User: A leucine on a loop near the target's N-terminus lies against several side chains of a nanobody, and I want to understand the site around it. The target is the UPF0235 protein DYQ86_13920.

Target sequence: MKSPEREPLPFLRQTAEGVTLAVRAQPGAKKTSVLGIYGEGASAQLKIAVQAPPIEGRANEALIAFLADAFSLPRRDVTLVAGETHRSKVFLLRGLTLPQAEQTVARQK

Starting nanobody: QVQLVETGGGLVQPGGSLRLSCTASGFTFSKKIMTWYRQAPGKQRELVAVIGNSSGITNYTDSVRGRFTISRDNTKNMVYLQMNSLKPEDTAVYYCNVLFGKSWGQGTQVTVSS

Co-folded model of the target and the binder:
């Protein structure tokens, strides 16, 4: 049986528990916003400027809030699963499939 | 206010080509990741192609890879989708947007039929 189609957003990957999002964080910004795509190919990350002090817990909390809003999820369903103290971070978007994550990005609230 | 205007759709035979255009306003176009989506009758909207804000970083869903090409012109605030070797399953309304964008245009209908 053929594997699912490759996703056009390389920083999103399907898992059994939901969809992971690879992030490159840039702390110390005036506001949290998407800056672009960092890197290339399968290891590309979504680059996000983060409005928070460069203190581990603050940036992670700001990212969780931003991503929960962007994907229309409750905050409890956005979990940091790697990179707690590193700029390269991975978040789990619990309970989503890859098509649902892509559709949620496309939906207008 | 964000505005997105899609044009270039039409009726074509299988194997034909179309070029879609999207004119964007109300945001800093050159700094945004741009996307094309499509929605076929009775189906959910699906992401088709993406193009990065500063370069030729592009990616595509597998069903269109090798047939469709996304491009942009930052001086004209336009994004394009060149569609070659069209198939009946490409029939859909096509929309452009900013990644994470919440405003949508009217879309442009592409119909591939013999």
């Amino acid at each position: 049986m053929k594997s699912p189609e490759r996703e056009p957003l390389p920083f999103l990957r399907q898992t059994a528990e939901g969809v992971t999002l690879a992030v490159r964080a840039q702390p110390g910004a005036k506001k949290t916003s998407v800056l672009g795509i960092y890197g290339e190919g399968a290891s590309a990350q979504l680059k996000i400027a983060v409005q928070a002090p460069p203190i581990e817990g603050r940036a992670n909390e700001a990212l969780i809030a931003f991503l929960a809003d962007a994907f229309s999820l409750p905050r409890r369903d956005v979990t940091l699963v790697a990179g707690e103290t590193h700029r390269s971070k991975v978040f789990l978007l619990r309970g989503l499939t890859l098509p649902q994550a892509e559709q949620t990005v496309a939906r207008q609230k | 206010q964000v505005q997105l205007v899609e044009t270039g759709g039409g009726l074509v035979q299988p194997g034909g080509s179309l070029r879609l255009s999207c004119t964007a306003s109300g945001f800093t176009f050159s700094k945004k990741i741009m996307t094309w989506y499509r929605q076929a009758p009775g189906k959910q909207r699906e992401l088709v192609a993406v193009i990065g804000n500063s370069s030729g970083i592009t990616n595509y869903t597998d069903s269109v890879r090798g047939r469709f090409t996304i491009s942009r012109d930052n001086t004209k605030n336009m994004v394009y989708l060149q569609m070659n070797s069209l198939k009946p399953e490409d029939t859909a309304v096509y929309y452009c947007n900013v990644l994470f964008g919440k405003s949508w245009g009217q879309g442009t209908q592409v119909t591939v039929s013999s």

How do they meet?

Model: That leucine, the target's Leu9, touches the binder's Leu47, Val50 and Leu99. The binder's CDR3 reaches a hydrophobic patch, CDR1 and CDR2 lie along the target strand from Leu35 to Ile37, and framework Asp62 forms a salt bridge with the target's Arg6. Numbering is sequential along each chain, not an antibody scheme.

All structures and effects here are model predictions, untested by experiment. Each mutant is compared with the baseline, the best design up to that point.

User: What does L99F/S103N do in CDR3?

Model: Predicted binding is weaker. The binder's Leu99 rests on the target's Leu9, while Ser103 has no lasting contact. The mutant cannot be placed reliably, so crowding by the phenyl ring is only a guess.

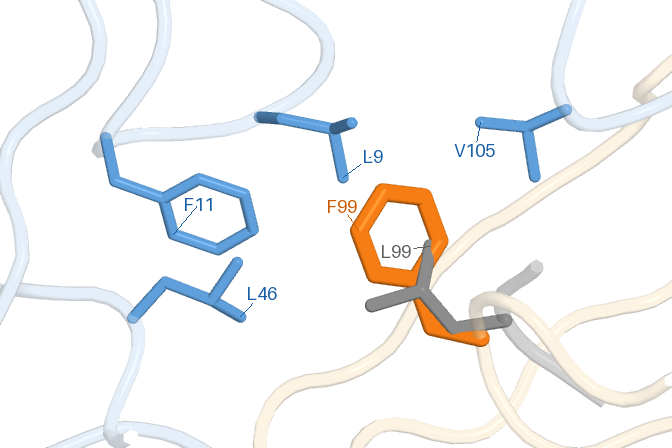
L99F near the target's Leu9, Phe11, Leu46 and Val105, with the old side chain gray, the new one orange and target residues blue. Throughout, dashed lines are the polar contacts of just the one model drawn; the discussion ignores those that don't recur across predictions.

User: And G52Y, in CDR2?

Model: The calculation disfavors it. Gly52 only grazes the target's Ile37. Tyrosine adds a large ring there, but the resulting complex is too uncertain to explain the loss.

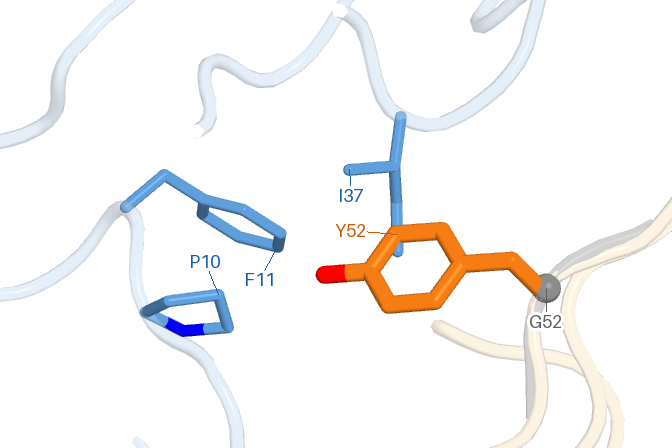
G52Y overlaid on the baseline pose, near the target's Pro10, Phe11 and Ile37.

User: What about N53A/L99E?

Model: Predicted affinity decreases, and no dependable binding mode emerges. Alanine lacks the amide with which Asn53 hydrogen-bonds to the target's Leu35 backbone, and glutamate brings charge to the nonpolar contact with Leu9. Either could be costly.

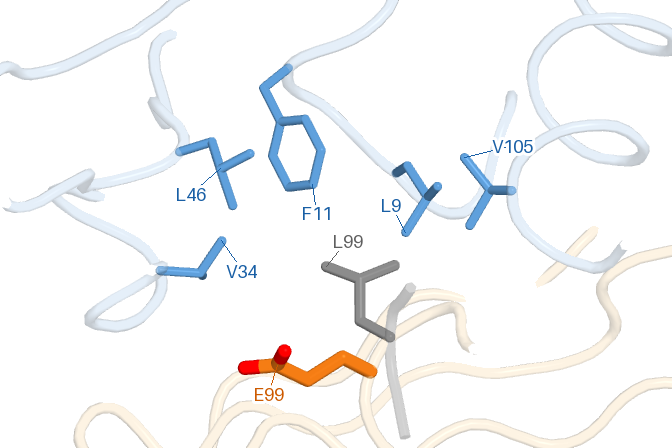
L99E overlaid on the baseline pose, near the target's Leu9, Val34 and Leu46.

User: How does V50G/N53H fare?

Model: The modelled interaction gets weaker. Glycine removes the CDR2 side chain that touches the target's Pro8 and Leu9, and histidine may not reproduce Asn53's hydrogen bond. With the mutant's placement unsettled, both remain inferences.

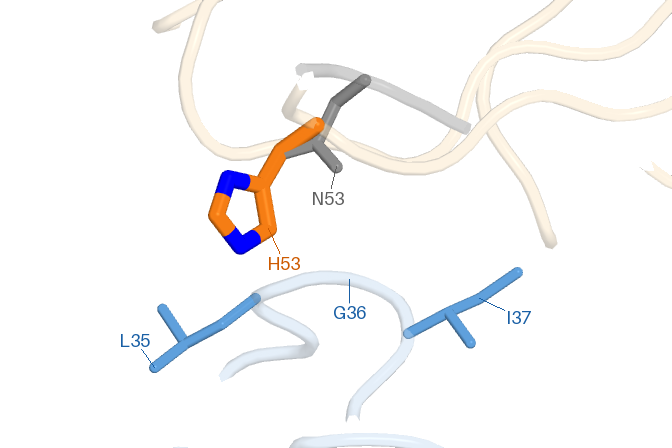
N53H beside the target's Leu35, Gly36 and Ile37.

User: What happens with F100I?

Model: It is predicted to be harmful. Phe100, in CDR3, nestles among the target's Val34, Leu46, Ala70, Phe71 and Val105. Isoleucine is also hydrophobic but yields no trustworthy complex, suggesting that the ring's size and flat shape matter.

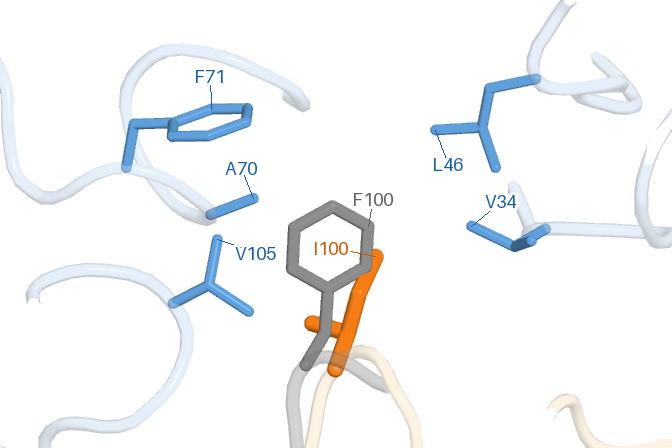
F100I overlaid on the baseline pose, among the target's Val34, Leu46, Ala70, Phe71 and Val105.

User: And L99Y/F100R?

Model: The pair is disfavored by the calculation, with no clear docking position. Arginine would carry charge into Phe100's hydrophobic pocket, while tyrosine adds bulk beside the target's Leu9. Their effects cannot be separated.

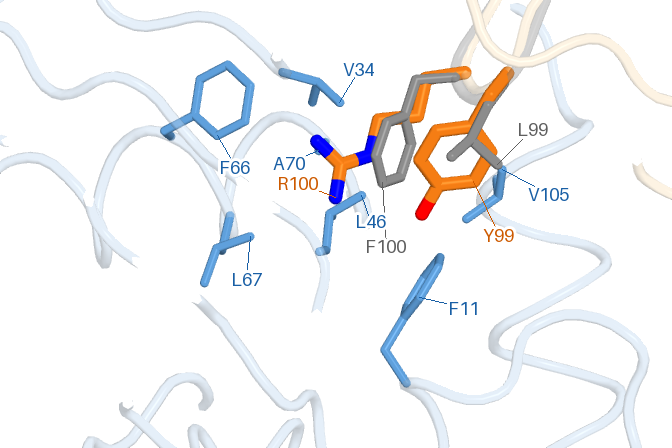
L99Y/F100R overlaid on the baseline pose, near the target's Phe11, Val34, Leu46 and Val105.

User: What does V50I do?

Model: Predicted affinity decreases. Isoleucine adds just one carbon, yet the model no longer settles on an arrangement. Val50 may already fill the space against the target's Pro8 and Leu9.

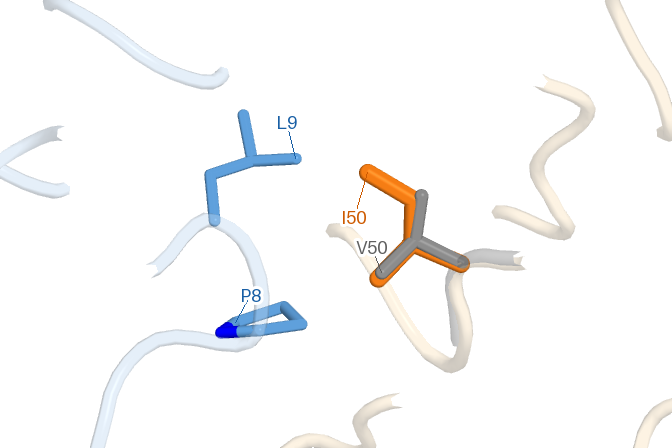
V50I overlaid on the baseline pose, beside the target's Pro8 and Leu9.

User: How about N53D/K102I?

Model: Predicted binding is weaker. Aspartate cannot donate a side-chain hydrogen bond as Asn53 may to the target's Leu35 backbone. Isoleucine replaces the flexible CDR3 lysine lying against the target's Gln108 with a branched side chain. The new contacts are unresolved, so either might be responsible.

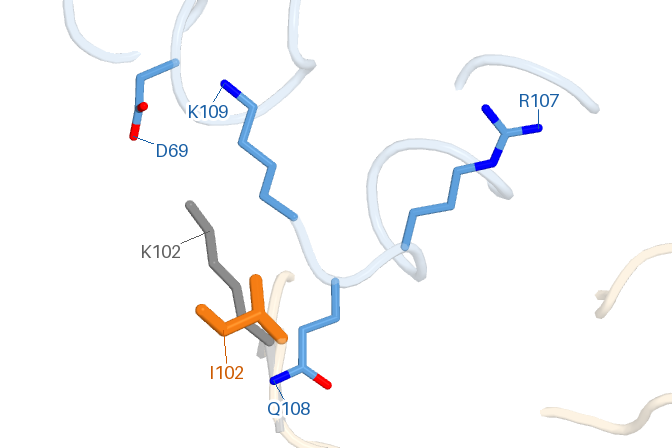
K102I overlaid on the baseline pose, near the target's Arg107, Gln108 and Lys109.

User: And L99V?

Model: The modelled interaction gets weaker. No reliable structure results, but shorter, beta-branched valine probably fits the target's Leu9 less well than leucine does.

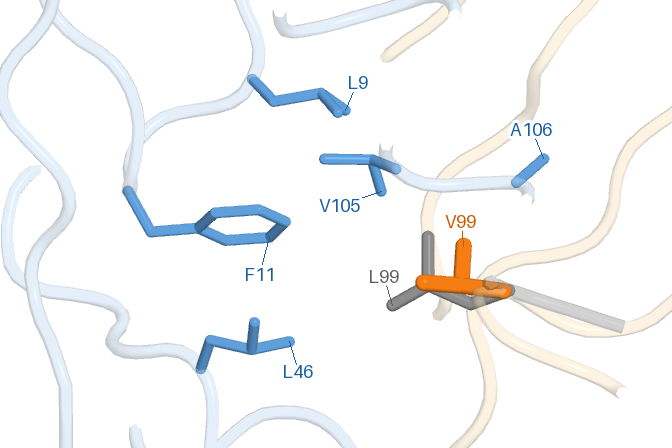
L99V near the target's Leu9, Val105 and Ala106.

User: What about G52Y/K102G?

Model: Predicted affinity increases, and this becomes the baseline. Tyr52 now lies against the target's Ile37. Gly102 gives up the lysine's contact with Gln108 and only brushes Ala106, Arg107 and Lys109. Elsewhere, the binder's Asp62 gains a salt bridge with the target's Lys2.

Since G52Y alone is disfavored, K102G makes the difference when tyrosine is present. Removing the lysine may ease crowding or repulsion near the target's basic C-terminus, though K102G is not examined alone.

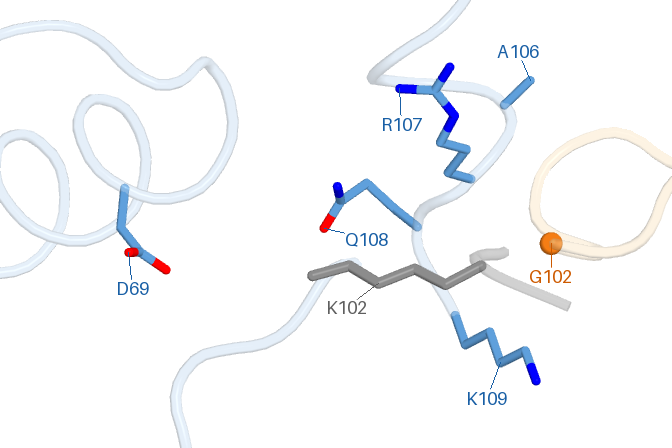
K102G near the target's Ala106, Arg107, Gln108 and Lys109.

User: From there, what does F100A/G102A do?

Model: Predicted binding is much weaker, and the complex becomes uncertain. Alanine would leave vacant most of the space Phe100 fills against the target's Val34, Leu46 and Val105. The methyl added at binder position 102 could also interfere near the target's C-terminus.

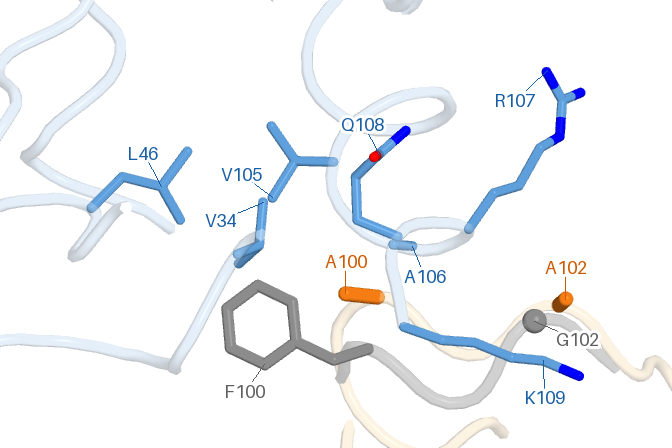
F100A/G102A overlaid on the baseline pose, near the target's Val34, Leu46, Val105 and Gln108.

User: And V50I/N59A?

Model: The calculation strongly disfavors it and finds no convincing placement. In CDR2, Asn59 hydrogen-bonds to the backbone of the target's Glu5 and Glu7 and touches Pro8. Alanine cannot make those side-chain bonds, but V50I is unfavorable alone in the starting design, so both may contribute.

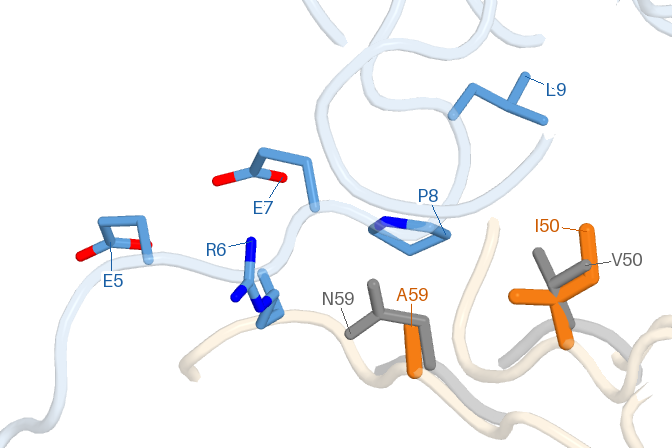
V50I/N59A along the target's Glu5 to Leu9.

User: How does N59R/L99V fare?

Model: Predicted affinity decreases sharply. Arginine may be too long for Asn59's backbone bonds, and valine again shortens the side chain facing the target's Leu9. Lacking a credible structure, neither can be singled out.

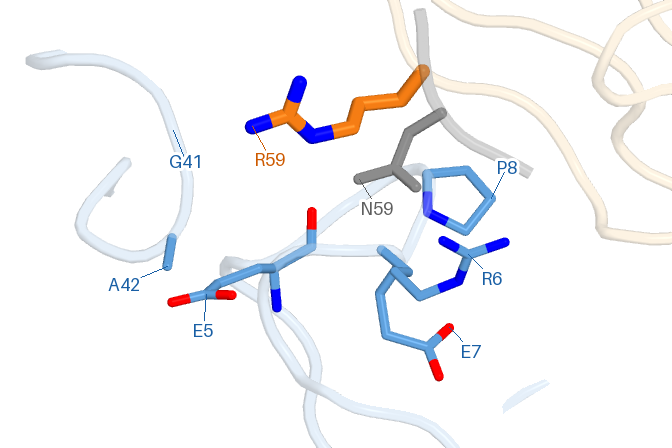
N59R near the target's Glu5, Arg6, Glu7 and Pro8.

User: What about K32P, in CDR1?

Model: It is predicted to be helpful and joins the baseline. Lys32 has no persistent contact, whereas proline sits against the target's Val34 and Leu35. That nonpolar contact, perhaps with a stiffer loop, plausibly explains the gain.

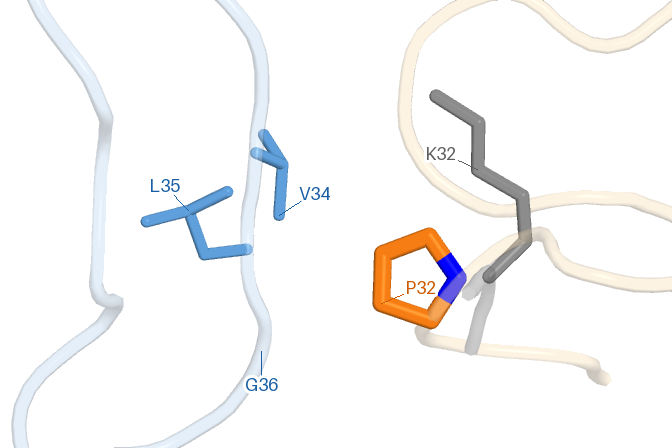
K32P beside the target's Val34, Leu35 and Gly36, with the earlier binder overlaid on the new pose.

User: And L99W/F100L?

Model: The modelled interaction gets far weaker, with no well-defined complex. In this baseline, Leu99 touches the target's Leu9, Val105 and Ala106, while Phe100 fills its pocket and shares a backbone hydrogen bond with Val105. Tryptophan may overfill the first spot and leucine underfill the second.

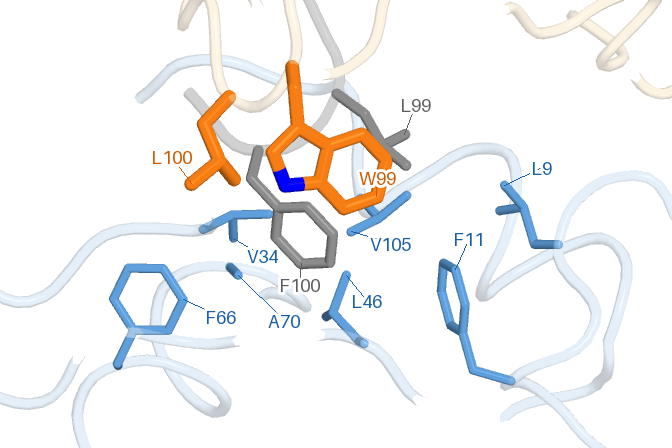
L99W/F100L overlaid on the baseline pose, near the target's Leu9, Val34, Leu46 and Val105.

User: What does P32R/Y52D do?

Model: Predicted binding is much stronger, so both mutations are kept. Arg32 loses proline's contacts and forms no stable replacements. Tyr52 hydrogen-bonds to the target's Pro8 backbone and touches Phe11 and Ile37; Asp52 keeps the Ile37 contact and bonds to that residue's backbone instead.

The binder's Ile33, Ile57 and Asn59 gain contacts with the target's Ile37, Glu40 and Pro10, respectively, although Asn59 loses its bond to Glu7. A compact hydrogen-bond acceptor may seat CDR2 better along the strand, but neither mutation is isolated.

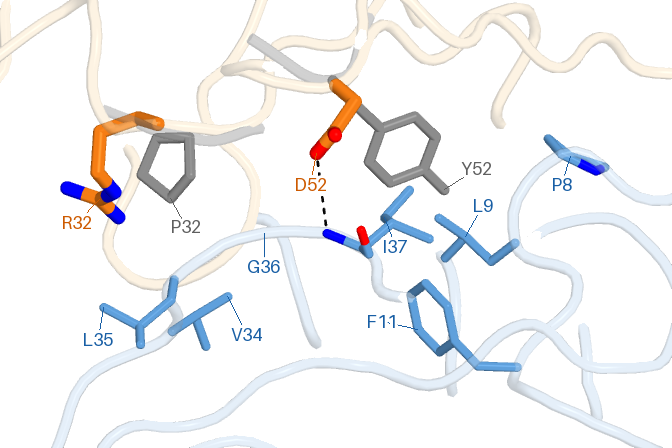
P32R/Y52D near the target's Pro8, Phe11, Val34, Leu35 and Ile37.

User: Which design comes out best overall?

Model: That one, K32R/G52D/K102G relative to the start. Its predicted binding is far stronger than the original's, and its interface is modelled with confidence.

Final nanobody: QVQLVETGGGLVQPGGSLRLSCTASGFTFSKRIMTWYRQAPGKQRELVAVIDNSSGITNYTDSVRGRFTISRDNTKNMVYLQMNSLKPEDTAVYYCNVLFGGSWGQGTQVTVSS

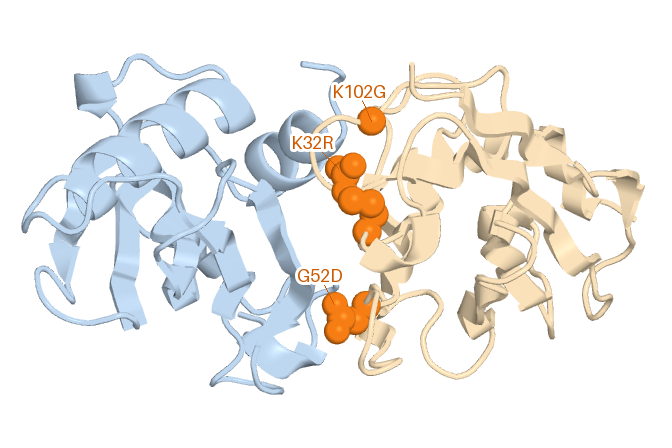
The whole final complex, with the target pale blue, the binder pale orange and the side chains changed from the start as orange spheres.

User: So what does this target want from a binder?

Model: The predictions favor closely fitted hydrophobic side chains: Phe100 in the pocket formed by the target's Val34, Leu46, Ala70, Phe71 and Val105, with Leu99 and Val50 against the target's Leu9. Even conservative single substitutions at these binder positions are disfavored.

Around that core, they favor compact polar groups, with Asp52 and Asn53 bonding to the backbone of the target's Ile37 and Leu35, and Asn59 beside its Pro8 and Pro10. The binder's Gly102 makes a backbone hydrogen bond with the target's Gln108, and Asp62 pairs with the target's Arg6. Binder position 32 needs no direct contact in the best design.

They argue against shrinking Phe100, resizing Val50 or Leu99, and putting charge into that core. Replacing Asn53 or Asn59, or restoring a side chain at 102, also looks unwise, though that evidence, like the case against charge, comes from paired mutations.